# A nanobody against 6-carboxy-5,6,7,8-tetrahydropterin synthase

The target was bacterial 6-carboxy-5,6,7,8-tetrahydropterin synthase: MRIYKEFKFDAAHRLTQVDEGHKCGNLHGHTFVLEVHLEGDVDPSRGWILDFNVLCDAVNPIMDQLDHSVLNDMEGIGNPTSENLSVWFWDKLKPQLPQLAQIVIKESPTSGCIYCGD

The starting nanobody, numbered sequentially along its chain: QVKLEESGGGLVQAGGSLRLSCAASGSISNIYIMGWFRQAPGKEREFVADIYTIHGFTYYADSVKGRFTIYRDNYKNTVYLQMNSLKPEDTAVYYCNALDIIRTQHYWGQGTQVTVSS

Backbone model:
């Protein structure tokens, strides 16, 4: 069985091949949507796969760090594409959430990156 | 496998305190959650408290919030339940529980009796 939660943060990033002529240069701001998917069996003693509060307590400190940030300035992200963000979130979350099955990063309502840990 | 050995139960007057201990041994590296459950005569086993081994987050049943505290030692192999302001309704057999959430494998101690006299 799988559970998931959406998280939102507002951040900016620079595109590496953007034409000049904009007053902010190459900087682009987005509302990013993160989906965190956990997979496992329902624990019959507790009645859940994992308490959503545990999921939130693991993810929210990371959201607070990223919200209203410039992603290019964050350690370990590299070029802040949806693909690199997805891997970065996985590497941050998998040690805390061993049931982590999938990360989704969306920069728009109609497109995103899905990462399932290699 | 994992073995759990409880200690610290006994008879105490209402308003008193006890500390339960649960020593874990064996293949404990995959244990994600350790916690306490209790069972009073004629009742189902009920959740008391959890501690998550990686991030140290703690969660409590409403009936014990503010009176009980779960914590781990520095060696990560012993979990304690400090029980303060004990009431007669806390009388039960207390069971240590350890959970490998990837394998959905529960481990239980033998139980330790807590009796609170009025």
């Amino acid at each position: 069985m799988r559970i998931y939660k959406e998280f939102k943060f507002d951040a900016a990033h620079r595109l590496t091949q953007v034409d000049e002529g904009h007053k902010c240069g190459n900087l682009h701001g987005h509302t990013f949507v993160l989906e965190v998917h956990l997979e496992g069996d329902v624990d019959p003693s507790r009645g859940w796969i994992l308490d959503f509060n545990v999921l939130c307590d693991a993810v929210n400190p990371i959201m607070d760090q990223l919200d209203h940030s410039v992603l290019n300035d964050m350690e370990g992200i590299g070029n802040p594409t949806s693909e690199n963000l997805s891997v970065w979130f996985w590497d941050k979350l998998k040690p805390q959430l061993p049931q982590l099955a999938q990360i989704v990063i969306k920069e728009s309502p109609t497109s995103g990156c899905i990462y399932c840990g290699d | 496998q994992v073995k759990l050995e409880e200690s610290g139960g006994g008879l105490v007057q209402a308003g008193g305190s006890l500390r339960l201990s649960c020593a874990a041994s064996g293949s404990i590296s995959n244990i994600y959650i350790m916690g306490w459950f209790r069972q009073a005569p004629g009742k189902e086993r009920e959740f008391v408290a959890d501690i998550y081994t990686i991030h140290g987050f703690t969660y409590y049943a409403d009936s014990v919030k503010g009176r009980f505290t779960i914590y781990r030692d520095n060696y990560k192999n012993t979990v304690y339940l400090q029980m303060n302001s004990l009431k007669p309704e806390d009388t039960a057999v207390y069971y240590c529980n350890a959970l490998d959430i990837i394998r959905t494998q529960h481990y239980w101690g033998q139980g330790t009796q807590v009796t609170v006299s009025s």

All structures and binding outcomes here were predicted by computation, and none was measured.

## CDR1, CDR2 and their neighbours

Versus the starting design, Y32→H/F57→I/I102→F was predicted to bind worse. The binder's Y32 in CDR1 and I102 in CDR3 had both rested on the target's P98, with I102 also reaching Q99, while F57 in CDR2 lay against the target's D57. The variant could not be placed reliably, leaving no new contacts to explain the loss.

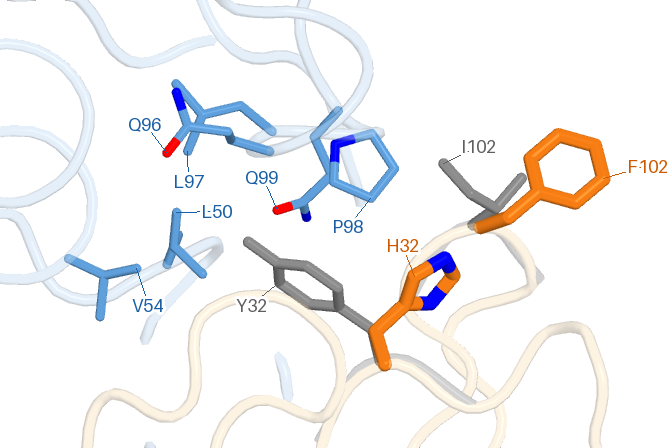
I102→F and Y32→H overlaid on the earlier pose near P98 and Q99, with old side chains gray, new ones orange and target residues blue. In every panel, a dashed line is a polar contact in that particular model; a bond that most other predictions lack is treated as absent in the text.

Predicted affinity after F57→L/I101→T/Q105→K was reduced. Threonine put a hydroxyl where I101 had packed on the target's Q99, and leucine removed the ring beside the target's D57; the binder's Q105 had no steady contact to lose. With no dependable pose, the cause remained open.

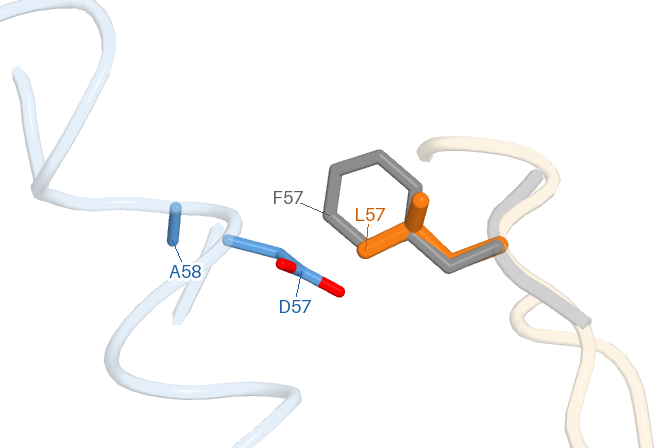
F57→L overlaid on the earlier pose, beside the target's D57 and A58.

The effect of Y32→W/Y52→H/Y59→Q on predicted binding was negative. In CDR2, Y52 had covered the target's L50 and V54, and Y59 had packed on V54 while hydrogen-bonding to the target's D57. The complex became uncertain. Smaller polar residues may have suited this hydrophobic patch poorly, though the larger ring at 32 could also have mattered.

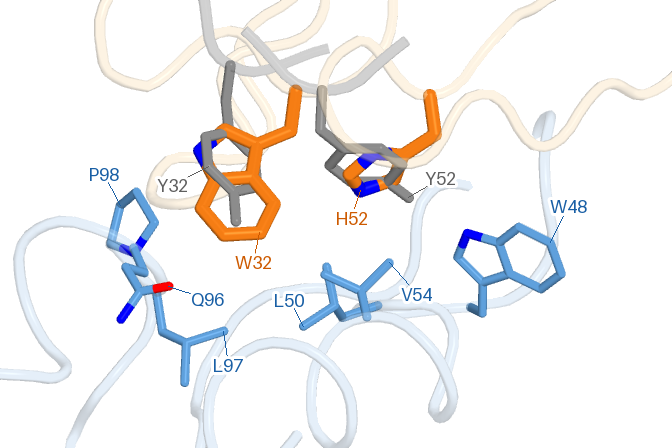
Y32→W and Y52→H with the target's L50, V54 and P98.

After Y32→Q/I33→E/N97→Q, the binder was expected to bind more loosely. The binder's I33 had grazed the target's R46, and N97 in CDR3 had hydrogen-bonded to it. Glutamate offered a complementary charge, but no convincing pose emerged. Lengthening residue 97 or removing the ring from the target's P98 may have outweighed any attraction.

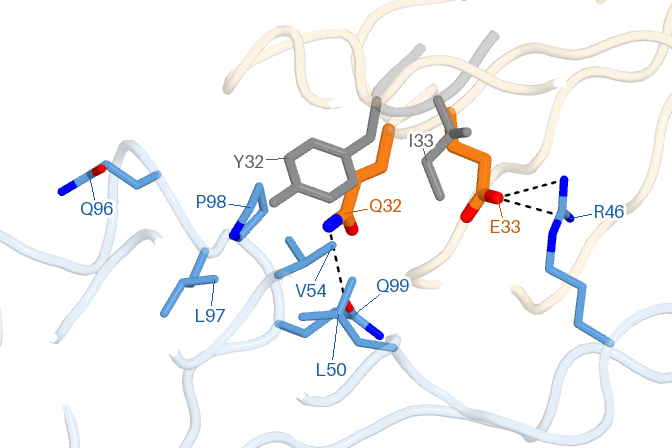
Y32→Q and I33→E with the target's R46 and P98.

Under Y59→M, predicted affinity went down, and the binder's placement became uncertain. Methionine is hydrophobic enough for the target's V54 but has no hydroxyl to donate to D57, suggesting that tyrosine's polar tip mattered. The starting design remained the best so far.

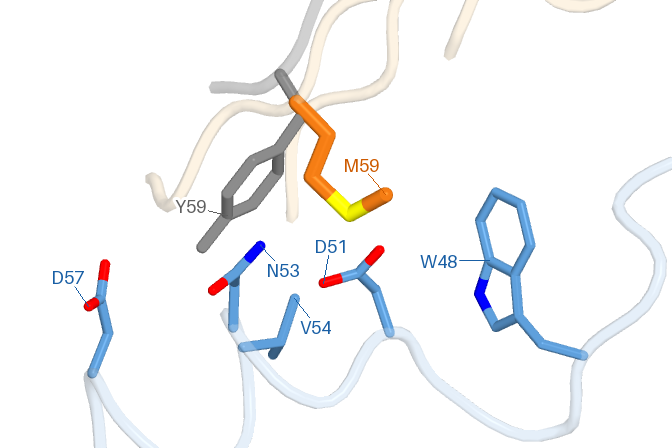
Y59→M with the target's V54 and D57.

## CDR3 and the target loops

Versus the starting design, I101→V/I102→L/H106→N was predicted to bind far better. V101 still packed on the target's Q99, and L102 on P98 and Q99. Where H106 had hydrogen-bonded to the target's D43, N106 bonded to both D43 and S45, and the binder's L99 settled against D43. An amide, able to donate and accept hydrogen bonds, plausibly suited this polar loop, although no change was tested alone. All three were carried forward.

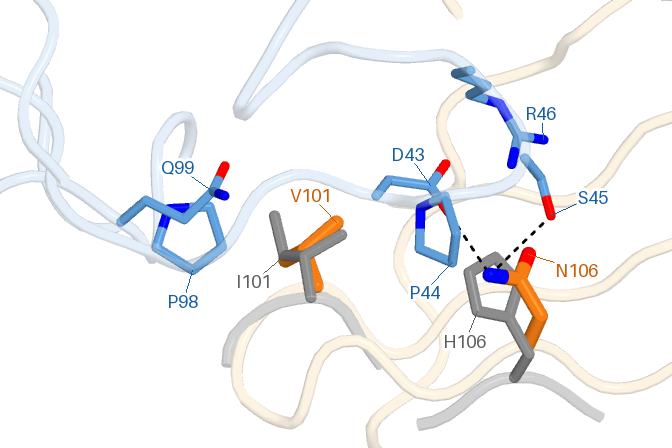
H106→N and I101→V with the target's D43, S45 and Q99.

Predicted affinity after Y52→W/N97→S/L102→N was sharply reduced. The variant enlarged the ring on the target's L50 and V54, shortened the hydrogen-bond partner of R46, and put a polar group where leucine had met P98 and Q99. It had no reliable pose to separate these possible causes.

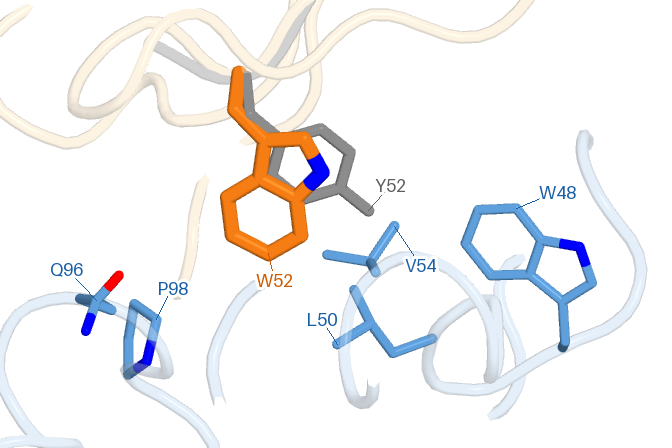
Y52→W overlaid on the earlier pose, near the target's L50 and V54.

## CDR2 along the target helices

The effect of H55→L on predicted binding was positive. The binder's H55 had only brushed the target's V54 and Q96. Leucine packed against Q96, as the binder's Y32 now did too. Glutamine has methylene groups beneath its amide, and a nonpolar side chain probably fitted against them more closely. This variant became the best design so far.

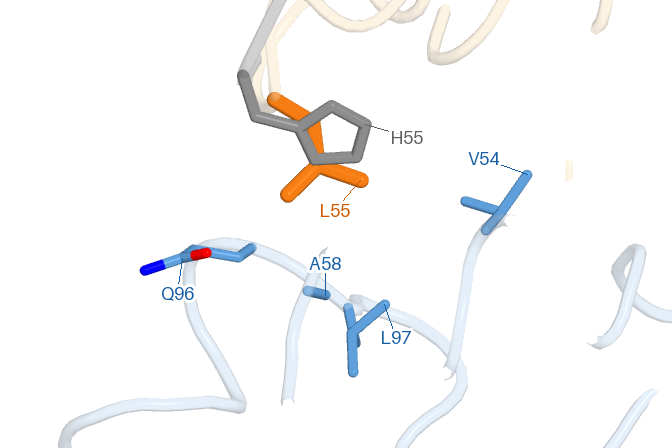
H55→L with the target's V54, A58 and Q96.

After Y52→R/L55→Y/F57→R, the binder was expected to bind much more loosely. These CDR2 positions had packed on the target's L50, V54, D57, A58 and Q96. No trustworthy pose remained. Two charged side chains and a bulkier residue 55 probably matched this partly hydrophobic surface poorly.

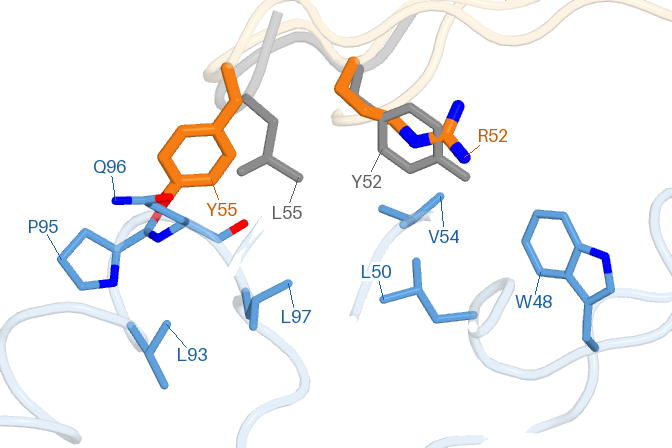
Y52→R and L55→Y overlaid on the earlier pose, near the target's L50, V54 and Q96.

Under Y59→W, predicted affinity went down. Tryptophan kept the contact with the target's V54 and reached W48, but the hydrogen bond to D57 disappeared. The binder's Y32 lost its packing and backbone hydrogen bond at the target's Q96, and F57 left A58. In exchange, the binder's Y52 bonded to the Q96 backbone and T104 met D43. These new contacts apparently did not repay the losses.

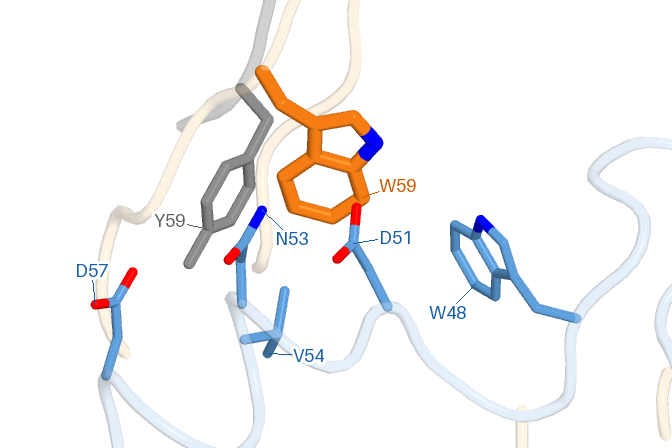
Y59→W with the target's W48, V54 and D57.

Versus the best design so far, T53→I/F57→L/Q105→R was predicted to bind better, and all three changes were kept. Binder positions 53 and 105 made no steady contact before or after. L57 stayed on the target's D57 without reaching A58, while the binder's Y32 stopped packing on Q96 and Y52 left the target's L50. The contacts did not explain the gain. They did show that leucine could be accommodated at 57, despite its presence in an earlier, lower-ranked variant.

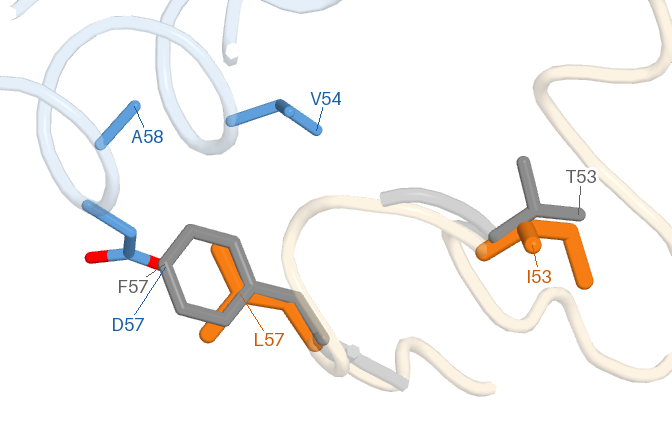
F57→L and T53→I with the target's V54, D57 and A58.

## Polar and nonpolar contacts across the site

Predicted affinity after I54→V/L102→I/N106→D was reduced. Binder residue 54 skimmed the target's P95 and Q96 in either form, while I102 kept P98 but lost Q99. D106 retained the hydrogen bond to the target's S45 and formed a salt bridge with R46, but its negative charge lay close to D43, formerly a hydrogen-bond partner. That repulsion, perhaps with the thinner packing at 102, may have outweighed the salt bridge.

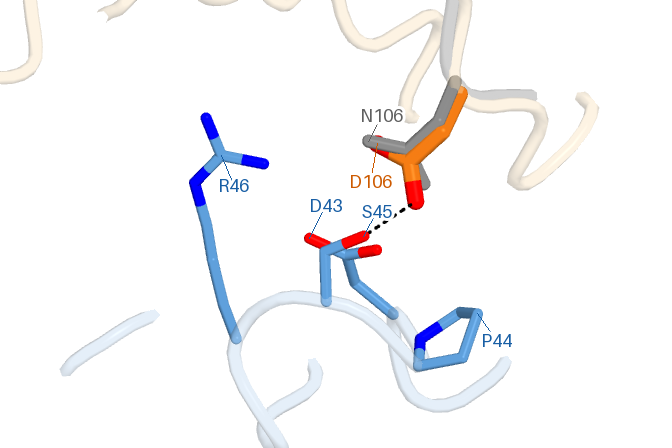
N106→D with the target's D43, S45 and R46.

The effect of L55→S on predicted binding was strongly negative. Leucine had by now been packing on the target's A58 as well as Q96, whereas serine scarcely reached Q96. The binder's Y32 also lost its hydrogen bond to the Q96 backbone. New contacts of Y52 with the target's L50 and of V101 with P98 did not compensate. Together with the histidine result, this suggested that position 55 needed nonpolar bulk.

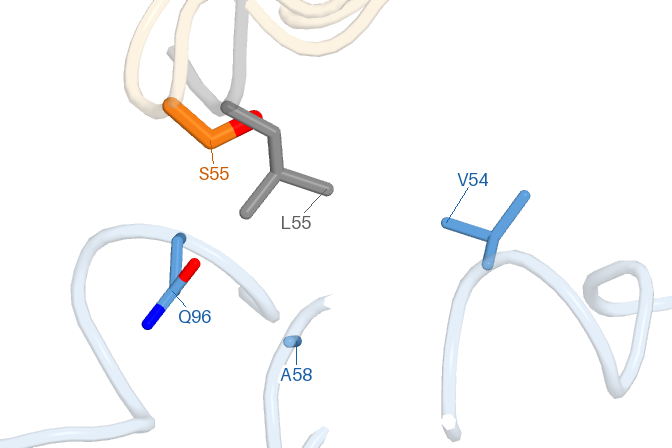
L55→S with the target's V54, A58 and Q96.

After D50→P/Y59→N/L102→Y, the binder was expected to bind much more loosely. Proline removed the salt bridge between the binder's D50 and the target's R46, and may have distorted the strand. Asparagine shortened the residue spanning the target's V54 and D57, and tyrosine added bulk at P98 and Q99. The pose was too uncertain to apportion the loss.

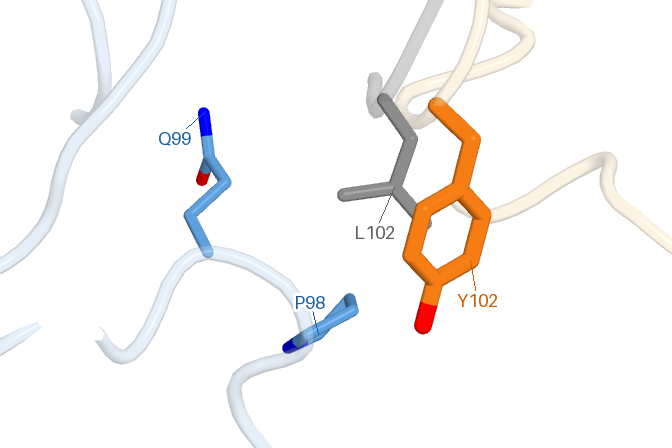
L102→Y overlaid on the earlier pose, beside the target's P98 and Q99.

Under L57→R/Y59→N/L99→N, predicted affinity went down steeply. R57 turned a packing contact with the target's D57 into a salt bridge and lay against N53 and V54. N99 likewise traded packing on the target's D43 for a hydrogen bond. The binder's Y32 and Y52 gained contact with the target's L50, and I33 with R46. However, N59 lost both V54 and D57 and only grazed the target's D51. The new polar pairs, which must compete with water, probably could not replace the tyrosine.

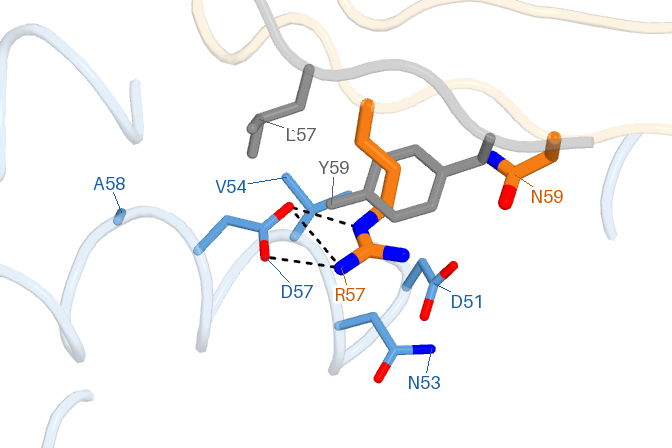
L57→R and Y59→N with the target's D51, N53, V54 and D57.

Versus the best design so far, Y52→F/N97→Y/N106→V was predicted to bind far worse, with no well-defined pose. Phenylalanine retained a ring for the target's V54, but tyrosine was much larger than the amide that had bonded to R46, and valine's side chain could not hydrogen-bond to D43 or S45. Disruption at this polar loop was a plausible but unproven cause.

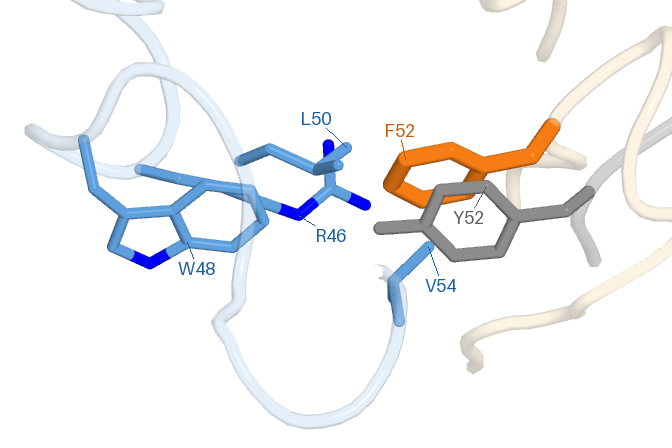
Y52→F with the target's R46, L50 and V54.

Predicted affinity after Y59→M, this time made in the best design so far, was sharply reduced. Methionine packed on the target's V54 and D51, and the binder's Y52 regained the target's L50, but the hydrogen bond to D57 was gone. As with tryptophan, packing alone seemed an inadequate substitute.

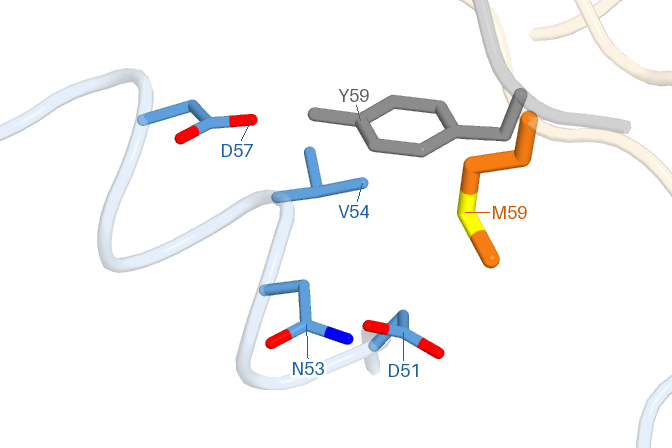
Y59→M with the target's D51, V54 and D57.

## The assembled interface

The best design overall carried T53→I/H55→L/F57→L/I101→V/I102→L/Q105→R/H106→N. It was predicted to bind far better than the start, with a confidently modelled interface.

Its sequence: QVKLEESGGGLVQAGGSLRLSCAASGSISNIYIMGWFRQAPGKEREFVADIYIILGLTYYADSVKGRFTIYRDNYKNTVYLQMNSLKPEDTAVYYCNALDVLRTRNYWGQGTQVTVSS

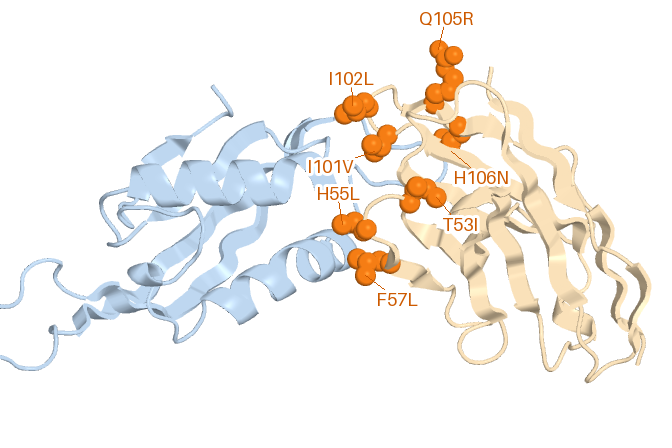
The final complex, with the target pale blue, the binder pale orange and side chains that differ from the start as orange spheres.

Along the target's helices, the predictions favored tyrosine at binder position 59, packing on V54 and hydrogen-bonding to D57, and leucine at 55, against A58 and Q96. Single changes supported both choices. The binder's Y52 and L57 completed this face, and Y32 bridged the target's Q96 backbone and P98.

At the target's D43–R46 loop, the favored design used D50 and N97 to hold R46, and a neutral amide at 106 for D43 and S45, with F37, L99 and T104 packing nearby. The aliphatic V101 and L102 covered the target's P98–Q99 stretch. These preferences were less certain, since none was tested alone.

The predictions argued against replacing the binder's Y59, or putting a small polar residue at 55. More tentatively, they disfavored a negative charge beside the target's D43, and giving up established packing for new salt bridges.